Biochemist: The target is the small subunit of an archaeal phosphomevalonate dehydratase: MKELNGRIISKGVVEGEAIISKSPISFLGGVNEEGIVTDKENELFGKSIANKIFVFPSGKGSTVGSYVIYGLAKRGLLKGMVNFESEPIVATGAILGKIPLVDKVNIDEIKDGDIVVVDGNTGTVKIKEQ

The starting antibody Fv, numbered sequentially along each chain, is: VH: QVQLVQSGAEVKKPGSSVKVSCKASGGIFDFLIISWVRQAPGQGLEYLGEVAFLFGLTNYNKKFKGRVTITADKSTSTAYMELSSLRSEDTAVYYCARLREPGLLVKDTRAYWGQGTMVTVSS VL: DVVMTQSPLSLPVTLGQPASISCRSSQSVVLSDGNIMLNWFQQRPGQSPRRLIYKASNRDSGVPDRFSGSGSGTDFTLKISRVEAEDVGVYYCMQSAQTPLTFGQGTKLEIK

In silico complex, binder last:
């Protein structure tokens, strides 16, 4: 089991399969209310982040993005997040939605489909070896 | 009926501050975002910034950097815009408006504007 | 910032005739999901603005069908098929794709 150290943004512990965006994501227009990636230029276009650990470098966009994250959380469509940089809109949405989030993680060490444990209580991400 | 009702007109001296209120009524506003827009006499519309009520998250037009503060009080469904270091060029009608909303979390997607608040800055 | 440029800025129109207002944005106002975040507002003399069109071509509730919006990417048009006396006022386009929200300069429609 490989362990990555990061910063606590939103508390909680979750385990799930990683789905990775290599590009910054805007939650306004980039992810819909069903958890489907709608950004046509993102490699995850048409794929679901529901029940996965969403791994991405950073967010972008406006205050509406926090509401989108919160809404996904209330619908049970967002399990956890790991990123390199959390903007206020992402951090606020995760905290209020009670979605575990650890940032300042070298996300290049996480591969698509890895089973990861996001520990928002200690600021760590563990990659399970299968 | 959903309404945005603003505080009354104000006359201010240069160098002072003004704080305008905007009360939302007639609906449930869990995910309200209020924008502030001004219009100088005979001029167009200019965005100042916005606040998301649920968590007080703001965005500001950089042109007003350091002079505009926008807040929200969820318990009273009221937004506030404060403009400091007033100049004569700040003489305008100030509007609050609902110009954007998060998708499925809000059933009513219509735009709403307050009645406007005249702020006159004169010596 | 996205700069919104309207033309014409002054539009005298004969009653009953069509009117057309152009709006150009300095960059795309289309979200990554394809939604076009371009709005048209009408401001009658002495009144607050009201929205006529959202997402480039959708009429808001209660807006007469003589108003129509069209356009793509960065070039947008508001058309009034037959101008009525009540249409006097200033028309603004606005983008809501990103903050700050930005307005065109306005087009003053008058009956000549």
């Amino acid at each position: 089991m490989k362990e990555l150290n990061g910063r606590i943004i939103s508390k909680g512990v979750v385990e799930g399969e990683a789905i990775i965006s290599k590009s910054p994501i805007s939650f306004l227009g980039g992810v819909n209310e069903e958890g489907i990636v709608t950004d046509k230029e993102n490699e995850l276009f048409g794929k679901s982040i529901a029940n996965k650990i969403f791994v991405f470098p950073s967010g972008k966009g406006s205050t509406v993005g926090s509401y989108v994250i919160y809404g996904l959380a209330k619908r049970g469509l967002l399990k956890g997040m790991v990123n390199f940089e959390s903007e206020p809109i992402v951090a606020t949405g995760a905290i209020l939605g009670k979605i575990p989030l650890v940032d300042k993680v070298n996300i290049d060490e996480i591969k698509d489909g890895d089973i990861v444990v996001v520990d928002g209580n200690t600021g760590t991400v563990k990659i399970k070896e299968q | 009926q959903v309404q945005l009702v603003q505080s009354g007109a104000e006359v201010k001296k240069p160098g002072s501050s003004v704080k305008v209120s905007c009360k939302a009524s007639g609906g449930i506003f869990d995910f309200l975002i209020i924008s502030w827009v001004r219009q100088a006499p005979g001029q167009g519309l200019e965005y100042l910034g916005e606040v998301a009520f649920l968590f007080g998250l703001t965005n500001y037009n950089k042109k007003f950097k350091g002079r505009v503060t926008i807040t929200a009080d969820k318990s009273t469904s009221t937004a506030y815009m404060e403009l400091s270091s007033l100049r004569s060029e700040d003489t305008a009608v100030y509007y609050c408006a609902r110009l954007r909303e998060p998708g499925l979390l809000v059933k009513d997607t219509r735009a709403y504007w307050g009645q406007g608040t005249m702020v006159t800055v004169s010596s | 910032d996205v700069v919104m440029t309207q033309s014409p800025l002054s539009l005298p129109v004969t009653l009953g005739q069509p009117a057309s207002i152009s709006c150009r944005s300095s960059q795309s106002v289309v979200l990554s999901d394809g939604n076009i975040m371009l709005n048209w507002f009408q401001q009658r003399p002495g009144q607050s603005p009201r929205r006529l069109i959202y997402k480039a071509s959708n009429r808001d509730s209660g807006v007469p069908d003589r108003f129509s919006g069209s356009g793509s990417g960065t070039d947008f048009t508001l058309k009034i098929s037959r101008v009525e006396a009540e249409d006097v006022g200033v028309y603004y386009c606005m983008q809501s794709a990103q903050t700050p929200l930005t307005f065109g300069q306005g087009t003053k429609l008058e009956i000549k």

Structural biologist: All structures and outcomes here are computed predictions, so real binding may differ.

Biochemist: The first candidate changes heavy Glu101, which grazes target Val64, to Tyr, and heavy Leu104, which rests on target Glu33, to Phe. Would it bind better or worse?

Structural biologist: Better, by prediction, so it becomes the parent sequence. Tyr101 still only grazes Val64, while Phe104 spreads across target Asn32, Glu33, Val68, Leu72 and Arg75. The ring may help by bridging a loop and a helix, though the mutations' effects aren't separated.

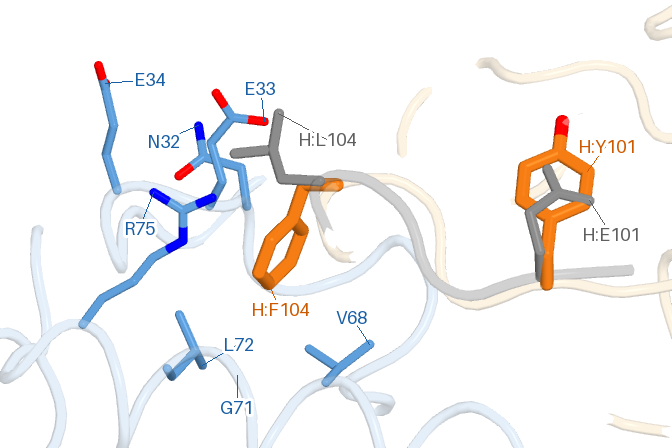
Heavy Glu101 to Tyr and Leu104 to Phe, with old side chains gray, new ones orange, and target residues including Glu33, Leu72 and Arg75 blue. Throughout, dashed lines are the polar contacts of just the one model drawn; the description keeps to bonds found in a majority of the models.

Biochemist: Heavy Thr58 just brushes target Thr63. Would Thr58 to Pro make a stronger or weaker candidate?

Structural biologist: Neither; it is predicted to be equivalent, and Thr stays. Proline makes no lasting target contact, so this position seems peripheral.

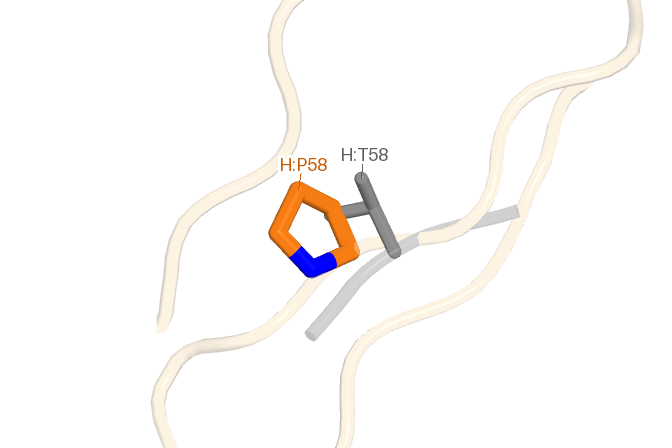
Heavy Thr58 to Pro, with no target residue close enough to show.

Biochemist: Would heavy Tyr101 to Ile, replacing the ring that skims target Val64, be a step backward?

Structural biologist: More like standing still, in the model, so Tyr remains. Ile has no stable contact, and heavy Phe104 leaves target Leu72 and Arg75 without evident cost. A ring at 101 looks dispensable.

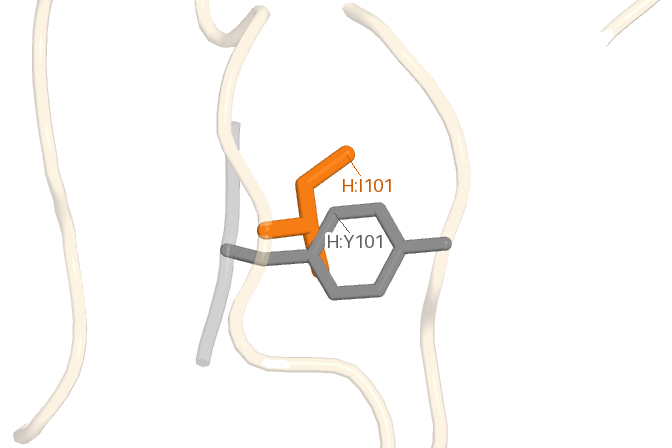
Heavy Tyr101 to Ile, with no target residue in drawing range.

Biochemist: Heavy Phe55 lies against target Thr92 and Leu96. Does Phe55 to Ile hold the target more firmly than the parent sequence does?

Structural biologist: No, the predicted hold is similar, and Phe stays. Ile keeps both contacts and touches target Tyr67, apparently supplying enough nonpolar surface for this helical patch.

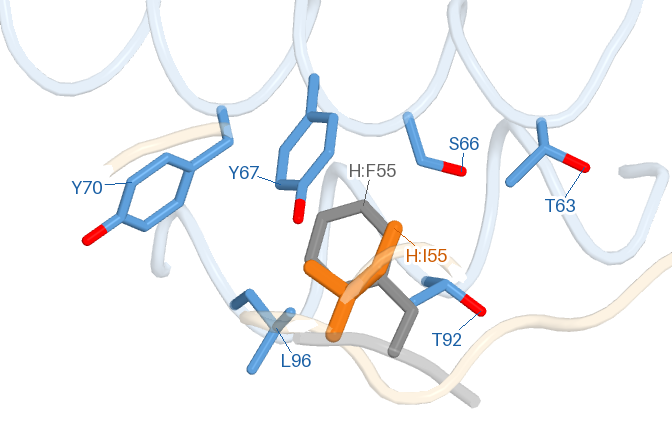
Heavy Phe55 to Ile beside target Tyr67, Thr92 and Leu96.

Biochemist: Heavy Phe31 meets target Tyr67 and Tyr70. If I introduce Phe31 to Leu, does binding go down?

Structural biologist: No, it is expected to hold steady, leaving the parent sequence unchanged. Leu keeps only Tyr67, but heavy Leu54 picks up Tyr70, which may compensate.

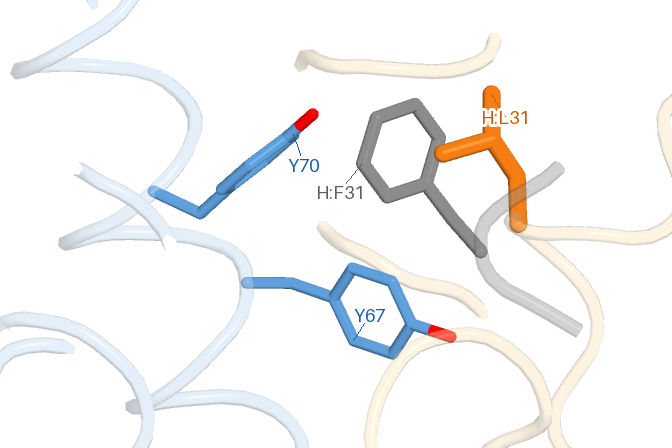
Heavy Phe31 to Leu beside target Tyr67 and Tyr70.

Biochemist: Heavy Leu32 hydrogen-bonds through its backbone to target Tyr67, and heavy Phe104 spans the target's loop and helix. With Leu32 to Trp and Phe104 to Thr together, does the antibody attach better?

Structural biologist: No, it is predicted to attach less well, and neither is kept. Trp32 loses the hydrogen bond, and Thr104 reaches only target Glu33. Threonine is probably too short to bridge, but either mutation could be responsible.

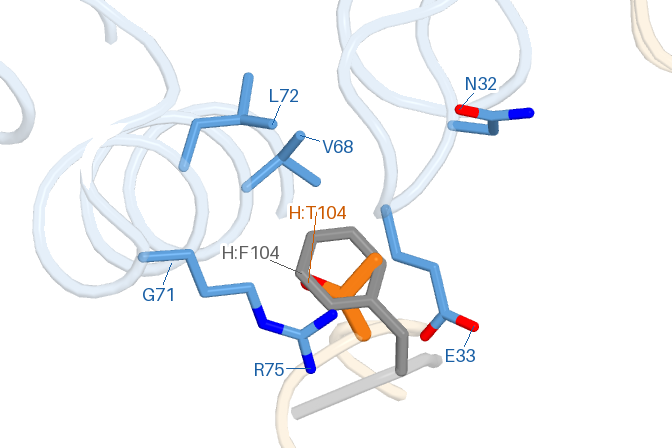
Heavy Phe104 to Thr with target Asn32, Glu33, Leu72 and Arg75.

Biochemist: Back at heavy Phe55, on target Thr92 and Leu96, would binding be better or worse after Phe55 to Leu?

Structural biologist: Neither, the prediction is similar, so Phe remains. Leu covers both residues plus target Ser66 and Tyr67. As with Ile, a nonaromatic hydrophobic side chain seems sufficient.

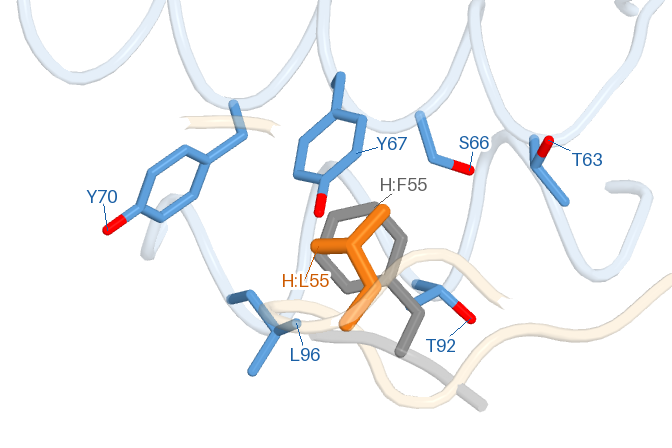
Heavy Phe55 to Leu among target Ser66, Tyr67, Thr92 and Leu96.

Biochemist: Would heavy Phe104 to Arg, giving up the ring between target Glu33 and Leu72, be stronger or weaker?

Structural biologist: It is modelled as equivalent and isn't adopted. Arg loses the helix contacts but lies against Glu33, forms a backbone hydrogen bond to it, and makes a salt bridge with target Glu34. Pairing with this acidic loop plausibly offsets the lost packing.

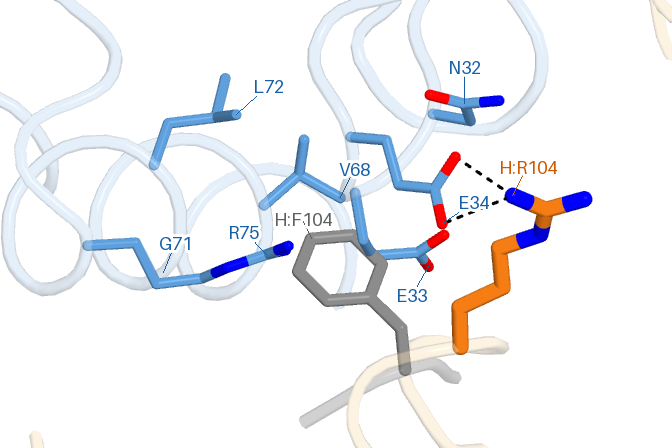
Heavy Phe104 to Arg with target Glu33, Glu34, Leu72 and Arg75.

Biochemist: Light Ser32 hydrogen-bonds to the backbone of target Gly29 and touches target Asp39. Would Ser32 to Gly be a step backward?

Structural biologist: No, a predicted step forward, and it joins the parent sequence. Gly trades those contacts for a backbone-to-backbone hydrogen bond with target Lys40, while light Leu31 settles against Gly29. Removing the side chain may let the loops fit together more comfortably.

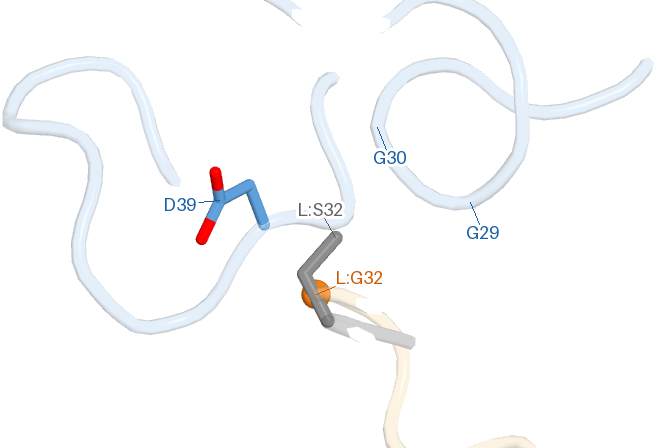
Light Ser32 to Gly near target Gly29, Gly30 and Asp39.

Biochemist: Heavy Phe53 makes a backbone hydrogen bond to target Tyr67. I'm curious whether Phe53 to Pro leaves the target bound more firmly.

Structural biologist: Yes, more firmly in the model, so Pro is carried forward. It only skims Tyr67, and both it and heavy Leu32 lose their bonds to that residue, while light Asp33 gains target Thr38. The contacts don't explain the improvement; proline might steady the loop's shape.

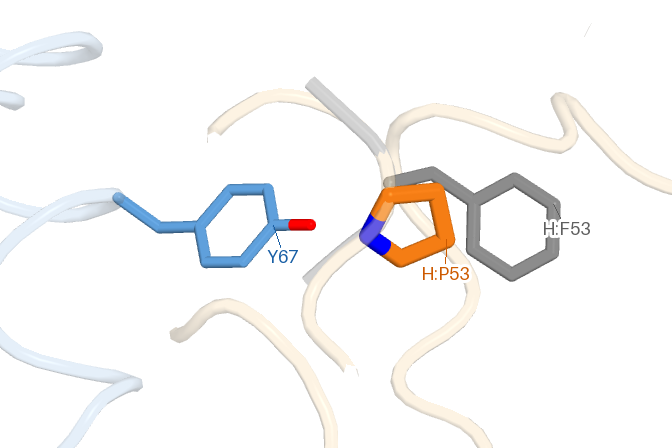
Heavy Phe53 to Pro beside target Tyr67.

Biochemist: Heavy Phe104 now touches target Asn32, Glu33, Gly71, Leu72 and Arg75. With Phe104 to Ile, does binding go down?

Structural biologist: Yes, predicted binding drops, so Phe stays. Ile loses Asn32 and Leu72. Since Arg is tolerated, reach seems to matter more here than hydrophobicity alone.

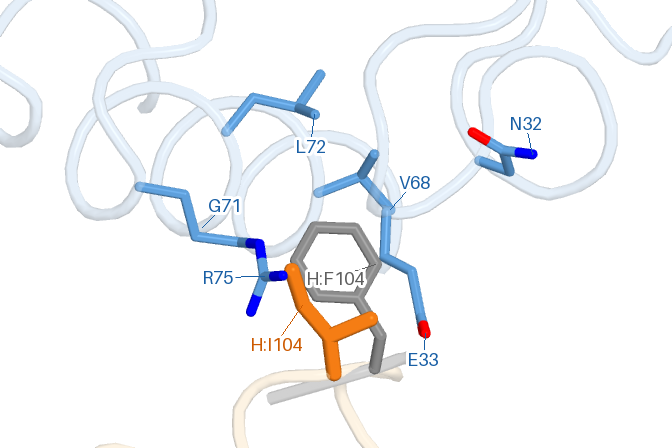
Heavy Phe104 to Ile among target Asn32, Glu33, Gly71, Leu72 and Arg75.

Biochemist: Heavy Leu57 sits on target Thr63 and Thr92, and heavy Gly103 hardly meets target Val64. Does the antibody attach better after Leu57 to Val plus Gly103 to Ala?

Structural biologist: No, less well by prediction, and both are dropped. Val keeps both threonines, while Ala has no persistent contact. Heavy Phe104 shifts from target Asn32 to Val68. Looser packing at 57 or lost flexibility at 103 could contribute, but the contacts don't settle it.

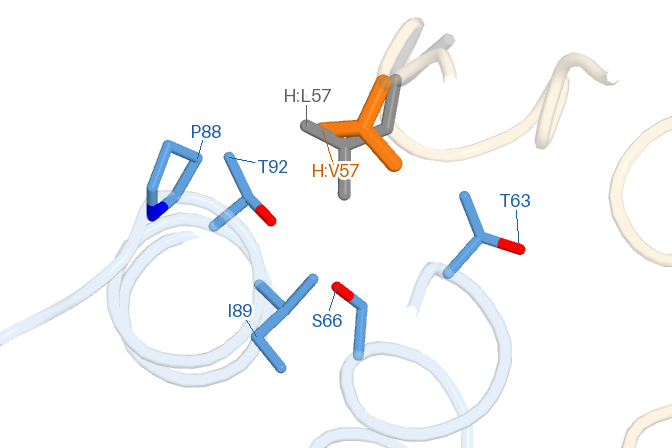
Heavy Leu57 to Val near target Thr63, Ile89 and Thr92.

Biochemist: Light Ser96 has no consistent target contact. Would Ser96 to Asp make a stronger or weaker candidate?

Structural biologist: Neither, as computed, so Ser remains. Asp doesn't engage the target either, which is probably why its charge is tolerated.

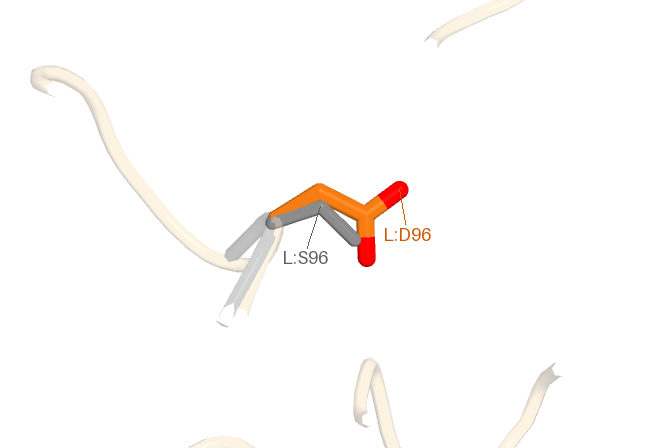
Light Ser96 to Asp, with no target residue near enough to draw.

Biochemist: Light Asp33 touches target Gly29 and Thr38, pairing backbones with Gly29. Would Asp33 to Thr be a step backward?

Structural biologist: Yes, predicted binding worsens greatly, and Asp is retained. Thr preserves the Gly29 interactions but loses Thr38. Light Gly32 also loses its bond to target Lys40, and heavy Phe104 leaves target Asn32. Branching near the backbone may distort this light-chain loop, or the lost charge may matter.

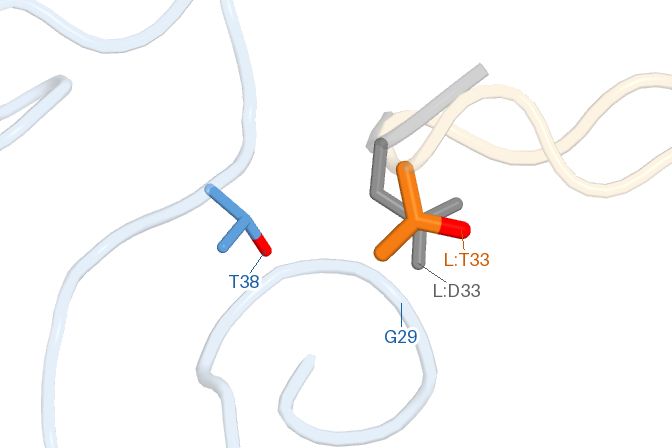
Light Asp33 to Thr beside target Gly29 and Thr38.

Biochemist: Heavy Pro53 only brushes target Tyr67. Does Pro53 to Asp give a firmer hold?

Structural biologist: No, the expected hold is far weaker, so Pro stays. Asp gains backbone and side-chain hydrogen bonds to Tyr67, but heavy Asp30 loses its own bond there, and light Asp33 leaves target Thr38. Losing rigidity, or placing a charge in a largely nonpolar patch, may outweigh the new bonds.

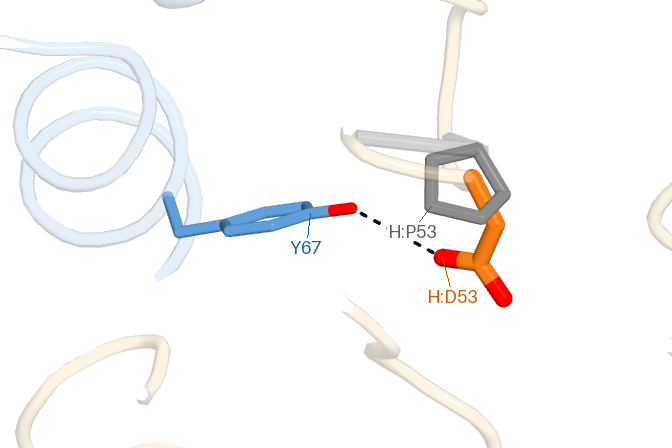
Heavy Pro53 to Asp beside target Tyr67.

Biochemist: Light Gly32 pairs backbones with target Lys40. If I introduce Gly32 to Thr, does binding fall?

Structural biologist: Yes, it falls in the prediction, and Gly stays. Thr keeps that bond and restores serine's contacts with target Gly29 and Asp39, while light Asp33 loses target Thr38. The Lys40 bond alone therefore can't explain glycine's advantage; its small size or backbone freedom might.

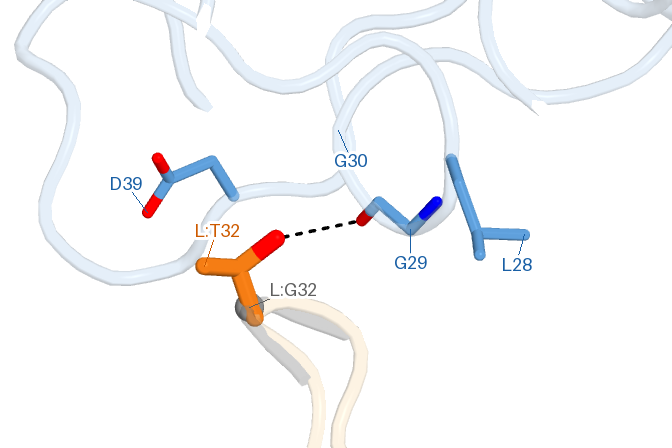
Light Gly32 to Thr near target Leu28, Gly29 and Asp39.

Biochemist: Which candidate comes out best overall?

Structural biologist: The one carrying heavy Phe53 to Pro, Glu101 to Tyr and Leu104 to Phe, plus light Ser32 to Gly. It is predicted to bind far better than the start, with a confidently modelled interface. Its sequence is: VH: QVQLVQSGAEVKKPGSSVKVSCKASGGIFDFLIISWVRQAPGQGLEYLGEVAPLFGLTNYNKKFKGRVTITADKSTSTAYMELSSLRSEDTAVYYCARLRYPGFLVKDTRAYWGQGTMVTVSS VL: DVVMTQSPLSLPVTLGQPASISCRSSQSVVLGDGNIMLNWFQQRPGQSPRRLIYKASNRDSGVPDRFSGSGSGTDFTLKISRVEAEDVGVYYCMQSAQTPLTFGQGTKLEIK

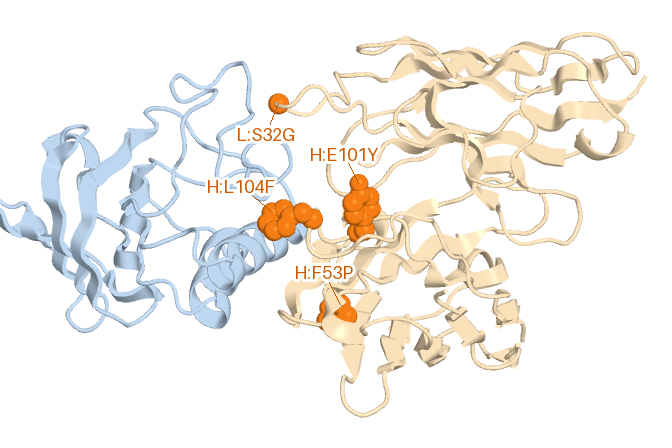
The final complex, with the target pale blue, the antibody pale orange and side chains that differ from the start as orange spheres.

Biochemist: So what does this target want from a binder?

Structural biologist: The predictions favor nonpolar cover over target Tyr67, Tyr70, Thr92 and Leu96, supplied by heavy Phe31, Ile33, Leu54, Phe55, Leu57, Pro102 and Leu105. Leucine can replace the ring at heavy 31 or 55. Alongside, heavy Glu50 and Arg100 hydrogen-bond to target Thr63 and Ser62, though no candidate tests them.

They also favor a far-reaching side chain at heavy 104, either Phe to bridge loop and helix or Arg to pair with the acidic loop. Proline is preferred at heavy 53, and light Gly32 and Asp33 suit the backbone pairing with target Lys40 and Gly29. Heavy 58 and 101 and light 96 appear more permissive.

They disfavor Asp at heavy 53 and Thr at light 33 most strongly, followed by Thr at light 32 and Ile at heavy 104. The heavy-chain pairs Trp32 with Thr104 and Val57 with Ala103 also fare worse. At heavy 53 and light 32, loop shape seems to count for more than extra hydrogen bonds.